# Mutating a minibinder against an ImmA/IrrE metallo-endopeptidase

The target is an ImmA/IrrE family metallo-endopeptidase from Sporolactobacillus, possibly just one domain of it. The binding site spans several strands and their neighbouring loops.

Target sequence: MSSRIDQIVAAHIKRFKTNDPFKIAAANNIMVKFWTFSNNEVFGIYRYERRNRFVFINRNLPISQQIFTCGHEVFHALYHTRMNTLFLSKNTLYPVGRFEREASEYSTKLLLYGISKNSDMTKESVCKEYGIPYEMQQYM

Starting binder, 75 residues: EDELEKFLEEMLEDQKINISPKEKKKFFDKVKKAYKKQQKKTGKSIKLTPENILLFFIENDLFYDFMVLFIKSDQ

The two are predicted to dock like this:
């Protein structure tokens, strides 16, 4: 059974030949830059300005969380193009709207695409390994 | 002001934005003008942090001008 996000992820893998969100961003002319934020509460920012799609990712995040954030923001760039967003760590803890849920679901499923479900690892352990927020287990 | 310009200089260096002195002055002048205007309107100064300066750029229609610096630096 495939959700809408499952179908998008499969199509992106087929079209772009990768699950690397930085490569997907580059293929779609999405400008991705790293920005130093004073703490780790800011994950990233997506802005649409004058037909340009800009993503900032917090440089202070662990690399795995930078990758997750990139996938999250790339989904905004492709499917919520005109919505300017700010992705905060607390968005994984507080109620968020449909658009933020979709972006996080996309990034989770993109990064985990093709990973064996017969692994001995728990969902929690997989999330830690791939830098995926704990709350994203619901999409696994 | 001198603090703002110092902060902006450090920001460009940290982000590895390499642009001509002319383009840098053009952007800095826009930021200084918007900063003075906001101070007069609100009666307060912003705290110079990476978070606050991005919000400031957004609120004062400077975000695109800032991002153009990345584009020019890549060329």
């Amino acid at each position: 059974m495939s959700s809408r996000i499952d179908q998008i992820v499969a199509a992106h893998i087929k079209r772009f030949k990768t699950n690397d969100p930085f490569k997907i961003a580059a293929a779609n002319n999405i400008m991705v830059k790293f920005w130093t934020f004073s703490n780790n509460e800011v994950f990233g920012i997506y802005r649409y300005e004058r037909r340009n799609r800009f993503v900032f990712i917090n440089r202070n995040l662990p690399i795995s969380q930078q990758i997750f954030t990139c996938g999250h923001e790339v989904f905004h760039a492709l499917y919520h193009t005109r919505m300017n967003t700010l992705f905060l760590s607390k968005n994984t803890l507080y109620p968020v709207g449909r658009f933020e849920r979709e972006a996080s679901e996309y990034s989770t499923k993109l990064l985990l695409y093709g990973i064996s479900k017969n692994s001995d690892m728990t969902k929690e352990s997989v999330c830690k390994e791939y830098g995926i927020p704990y709350e994203m287990q619901q999409y696994m | 002001e001198d603090e703002l310009e110092k902060f902006l200089e450090e920001m460009l260096e940290d982000q590895k934005i390499n642009i001509s002195p002319k383009e840098k002055k053009k952007f800095f002048d826009k930021v200084k003008k918007a900063y003075k205007k906001q101070q007069k309107k609100t009666g307060k100064s912003i705290k110079l942090t990476p978070e606050n300066i991005l919000l400031f750029f957004i609120e004062n229609d400077l975000f695109y001008d800032f991002m153009v610096l990345f584009i020019k630096s890549d060329q």

The target's strands present hydrophobic Met31, Trp35, Phe54 and Phe56 alongside charged Lys33, Arg47 and Glu49, while its loops add Thr36, Phe37, Ser38, Arg50 and Arg59. The binder meets them with helices 1, 3 and 4.

Every structure here is predicted, and every binding outcome is computed from those structures rather than measured. Each design is compared with its parent, the best design up to that point. All mutations are in the binder.

## E9I

Glu9, in helix 1, has no stable contact with the target. Swapping it for isoleucine leaves predicted affinity about the same. Ile9 makes no stable contact either, so the added hydrophobicity seems to have nothing to act on. The parent stays.

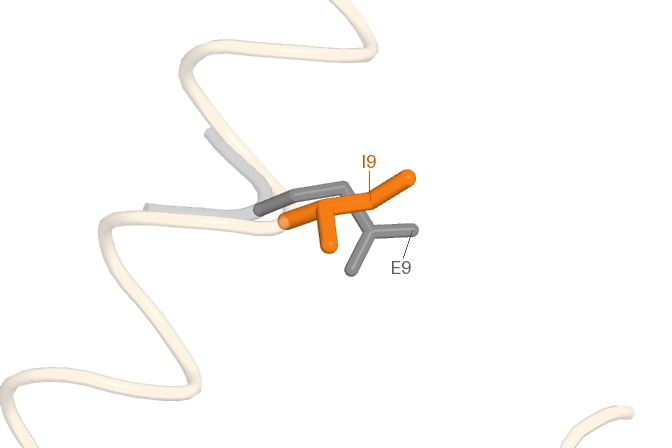
E9I, with no target residue near enough to draw; close-ups show old side chains in gray, new ones in orange and target residues in blue. Only one of the repeated predictions is pictured each time, with dashes for its possible hydrogen bonds; the text goes by what most predictions agree on, which may be fewer bonds.

## D74E

Asp74, in the binder's tail, only grazes the target's Lys33. With glutamate here, the modelled interface is essentially level with the parent's. The longer side chain forms a salt bridge to Lys33, but this brings no evident gain and is not kept.

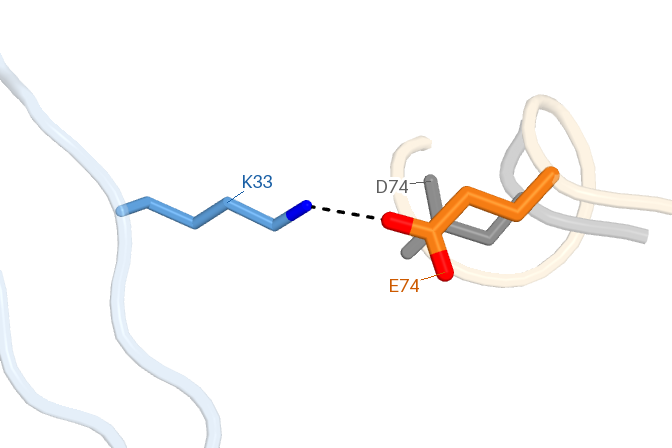
D74E beside the target's Lys33.

## Q15R

Gln15, in helix 1, rests against the target's Trp35. Replacing it with arginine is expected to hurt. The design has no reliable modelled pose, so the contacts cannot tell us why, and Gln15 stays.

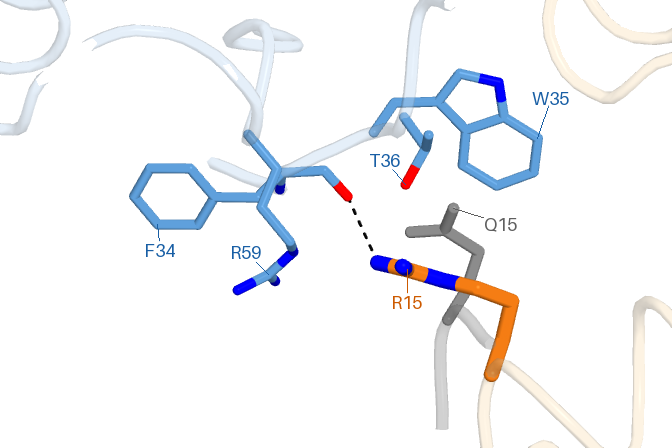
Q15R with the target's Phe34, Trp35, Thr36 and Arg59.

## D14I

Asp14, also in helix 1, brushes the target's Arg59. When it becomes isoleucine, predicted affinity increases. Ile14 packs against the target's Thr36, and the binder's Gln15 now touches that residue too and hydrogen-bonds to its backbone. A nonpolar side chain probably helps helix 1 settle against this loop. This design becomes the parent.

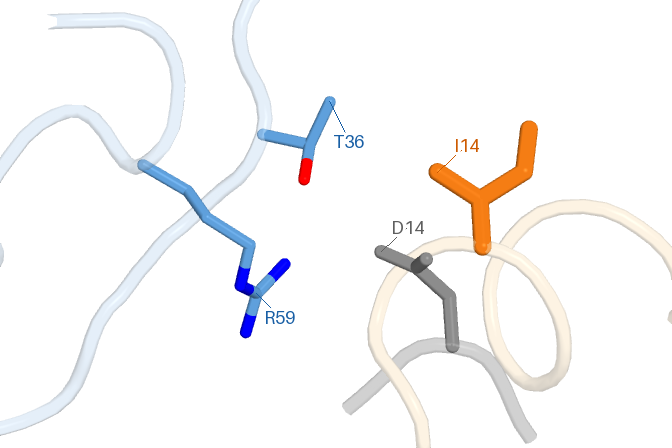
D14I near the target's Thr36 and Arg59.

## M67E + D74N

Met67, in helix 4, lies on the target's Phe54 and Phe56, and in this parent Asp74 forms a salt bridge with Lys33. Mutating both makes the modelled interface deteriorate sharply. Glu67 trades the two rings for the target's Met31, and Asn74 loses the bridge. Either a charge in a hydrophobic patch or the missing ion pair could be responsible. Neither mutation is kept.

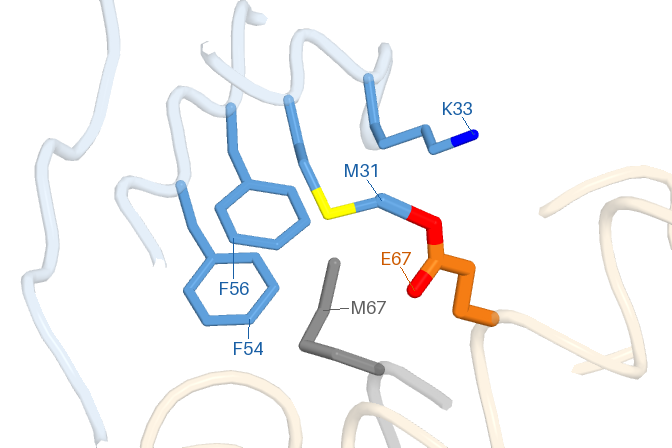
M67E among the target's Met31, Lys33, Phe54 and Phe56.

## M67T

Here Met67 alone changes, putting threonine at its contact with the target's Phe54 and Phe56. The design is far inferior by the score and is dropped. No dependable pose emerges, but threonine is polar and β-branched (forked next to the backbone), which may suit neither the aromatic patch nor the helix.

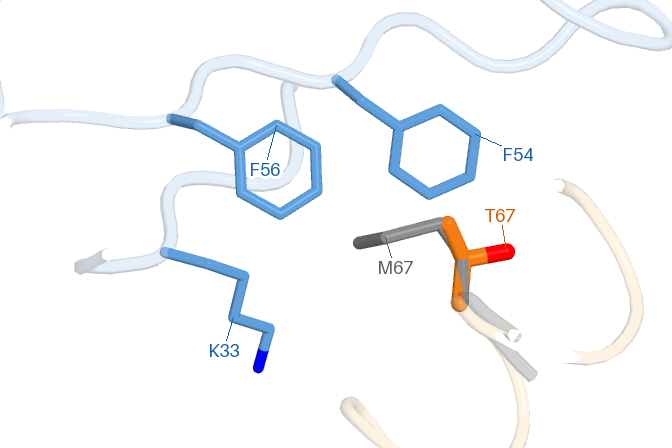
M67T with the target's Lys33, Phe54 and Phe56.

## L54F

The binder's Leu54, in helix 3, sits against the target's Trp35 and Phe56. With phenylalanine in its place, predicted affinity decreases. The ring keeps both partners and also reaches the target's Ile45, so lost contacts are not the explanation. It may fit less comfortably than leucine, which is retained.

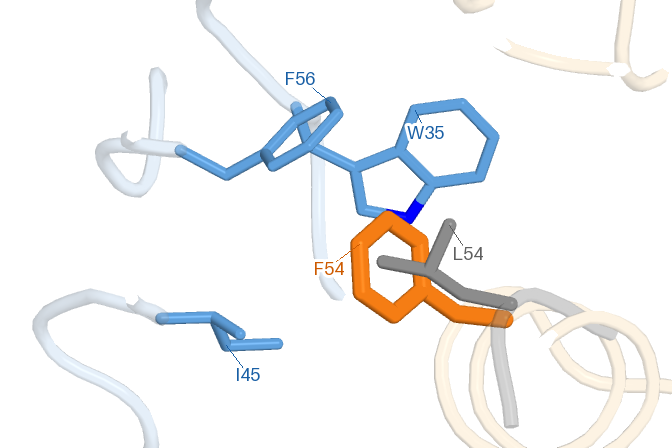
L54F facing the target's Trp35, Ile45 and Phe56.

## M11L + F63L

Met11, in helix 1, touches the target's Trp35, while Phe63, in helix 4, spans Arg47, Glu49, Phe54 and Phe56. Turning both into leucine is expected to hurt. Leu11 still meets Trp35, but Leu63 no longer reaches Phe54, and the binder's Ile14 and Gln15 let go of Thr36. The blame cannot be divided, and the parent stands.

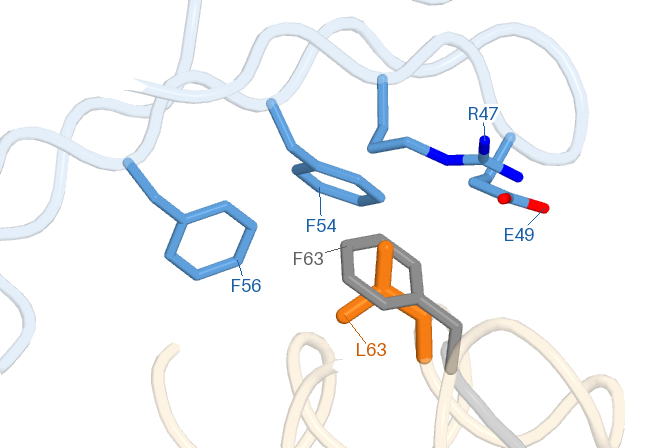
F63L with the target's Arg47, Glu49, Phe54 and Phe56.

## D74Q

This mutation replaces Asp74, the salt-bridge partner of the target's Lys33, with glutamine. Predicted affinity decreases steeply. Neutral Gln74 hardly reaches the lysine. Since similarly sized glutamate was tolerated in the earlier parent, negative charge probably matters more than length. Asp74 remains.

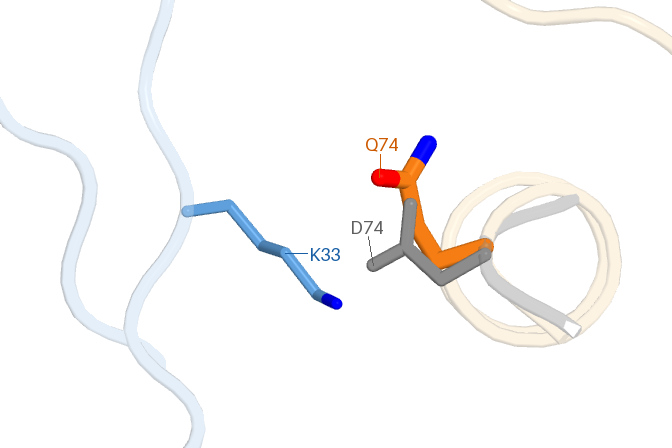
D74Q next to the target's Lys33.

## L54Q + F70Y

The binder's Leu54 and Phe70 both lean on the target's Trp35 and Phe56, and Phe70 also meets Lys33. With glutamine and tyrosine substituted, the design is much inferior by the score and is discarded. Its pose is uncertain. Both mutations bring polar groups to a hydrophobic surface, a plausible cost that cannot be pinned on either one.

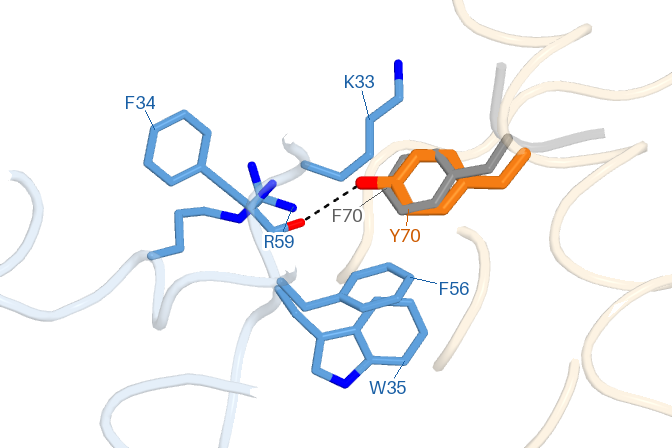
F70Y near the target's Lys33, Phe34, Trp35, Phe56 and Arg59.

## M67A + V68M

Met67 covers the target's Phe54 and Phe56, whereas its neighbour Val68 has no lasting target contact. With alanine and methionine in these positions, the modelled interface improves. Ala67 still touches both rings, Met68 skims Phe54, and the binder's Tyr64 gains contact with Glu49. Helix 4 may sit more snugly, though neither mutation is tested alone. Both pass into the new parent.

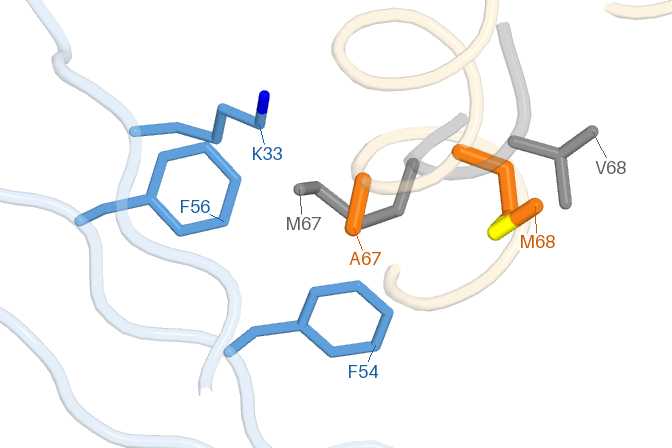
M67A + V68M with the target's Lys33, Phe54 and Phe56.

## A67I

Ala67, resting on the target's Phe54 and Phe56, now grows into isoleucine. This is expected to hurt considerably. Ile67 keeps both contacts, but the binder's Tyr64 loses Phe54 and its Phe66 loses Phe56. Flexible methionine was accommodated here, so the β-branch that isoleucine shares with threonine is a likelier problem than size alone. Alanine stays.

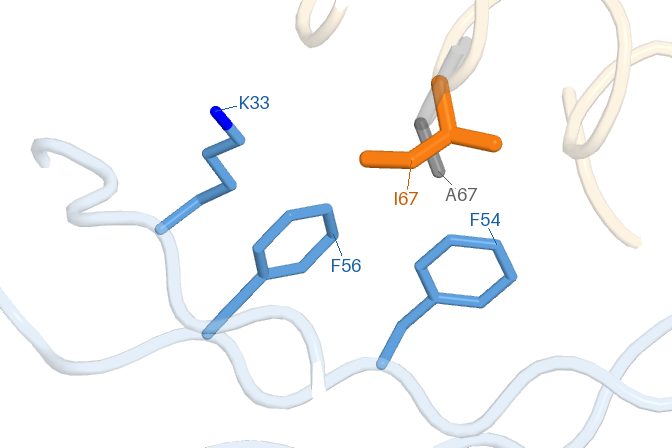
A67I against the target's Lys33, Phe54 and Phe56.

## P50L

Pro50, in helix 3, nestles against the target's Trp35 and Phe37. Changing it to leucine makes the modelled interface deteriorate. Leu50 holds on to Trp35 but exchanges Phe37 for Thr36. Proline's compact, rigid ring may fit this spot better, and it is kept.

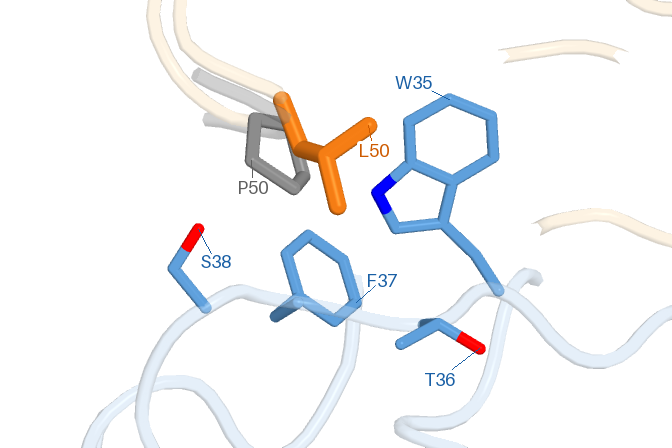
P50L with the target's Trp35, Thr36, Phe37 and Ser38.

## T49P + P50A

The binder's Thr49, in a loop, lightly touches the target's Ser38, just ahead of Pro50 on Trp35 and Phe37. These mutations move the proline back one place, and predicted affinity decreases greatly. Neither new residue holds a stable target contact. Lost packing or an altered backbone could explain it, and the parent is unchanged.

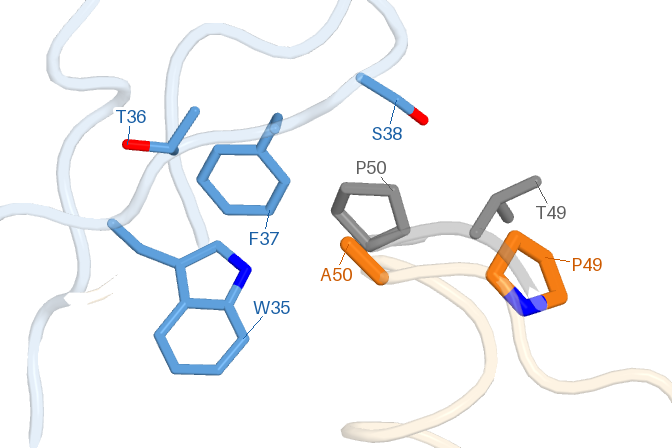
T49P + P50A beside the target's Trp35, Thr36, Phe37 and Ser38.

## I53W + Y64H

Ile53, in helix 3, just reaches the target's Trp35, and Tyr64, in helix 4, lies across Glu49, Arg50 and Phe54. By the score, the double mutant is markedly inferior. Trp53 remains marginal to the interface, while His64 gains a hydrogen bond to Arg50 but loses Phe54. The binder's Pro50 also slips off Trp35 and Phe37. Either mutation could be at fault, and both are dropped.

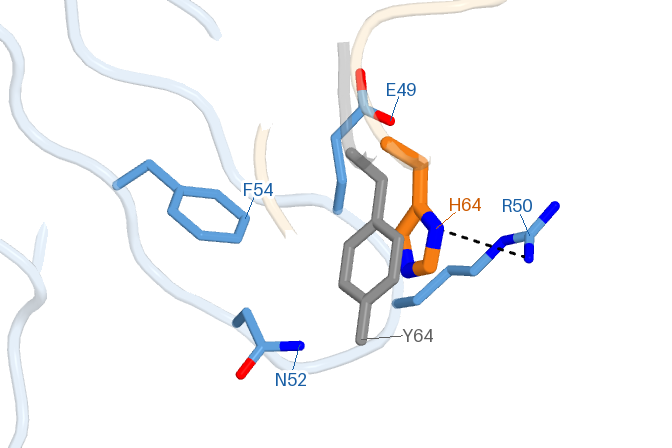
Y64H with the target's Glu49, Arg50, Asn52 and Phe54.

## I71V

Ile71, in helix 4, contacts the target's Met31. Trimming it to valine is expected to help. Although smaller, Val71 touches Lys33 and Phe54 as well as Met31, which suggests that less bulk lets the helix lie closer to the strands. This is the new parent.

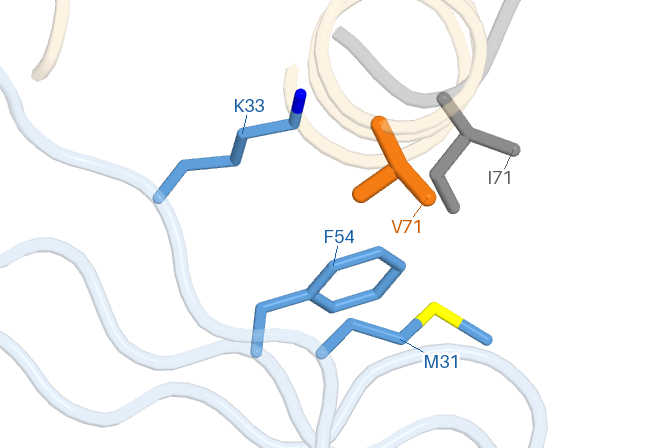
I71V among the target's Met31, Lys33 and Phe54.

## Y64W

Tyr64 now touches the target's Glu49, Arg50, Asn52 and Phe54. With tryptophan there, the modelled interface deteriorates substantially. Trp64 keeps the same partners, so its own contacts do not explain the drop. Elsewhere, the binder's Val71 loses Met31 and its Leu54 loses Phe56, hinting that the larger ring shifts the binder. Tyrosine is retained.

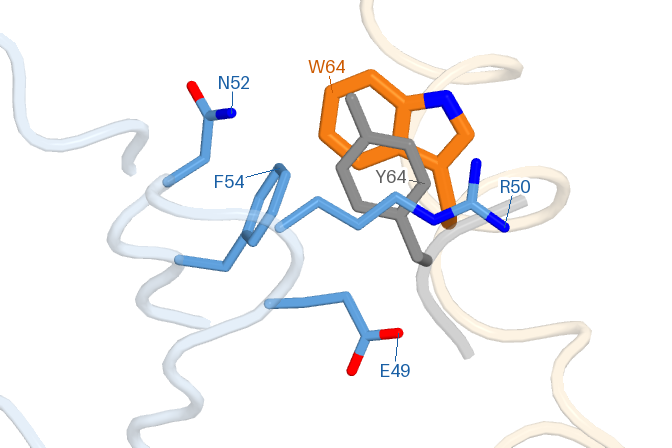
Y64W with the target's Glu49, Arg50, Asn52 and Phe54.

## What this target wants from a binder

The best design carries D14I + M67A + V68M + I71V. Its interface is modelled with confidence, and its predicted affinity is far above that of the starting binder.

Final sequence: EDELEKFLEEMLEIQKINISPKEKKKFFDKVKKAYKKQQKKTGKSIKLTPENILLFFIENDLFYDFAMLFVKSDQ

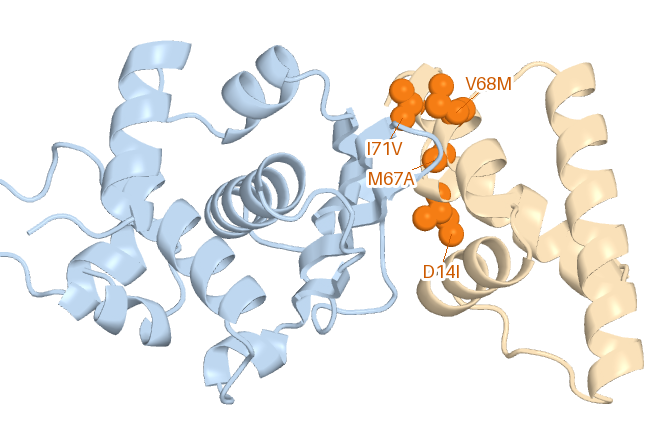
The final complex, with the target in pale blue, the binder in pale orange and side chains that differ from the start as orange spheres.

The predictions favor well-fitted hydrophobic side chains over the target's Trp35, Phe37, Phe54 and Phe56. The binder's Pro50, Leu54, Phe63, Tyr64 and Phe70 supply most of this packing, though Phe63 and Phe70 were only mutated in combination with other residues. On helix 4, the preferred arrangement is small Ala67 paired with Met68, followed by compact Val71.

Around that core, the models favor nonpolar Ile14 against the target's Thr36, Gln15 hydrogen-bonding to the same residue's backbone, and a negative charge at binder position 74, near the target's Lys33. The binder's Glu51, never mutated, hydrogen-bonds to the target's Ser38.

The predictions argue against arginine at binder position 15, threonine or isoleucine at 67, neutralizing Asp74, replacing Pro50, and larger rings at 54 or 64. At this site they reward a close fit more than added bulk.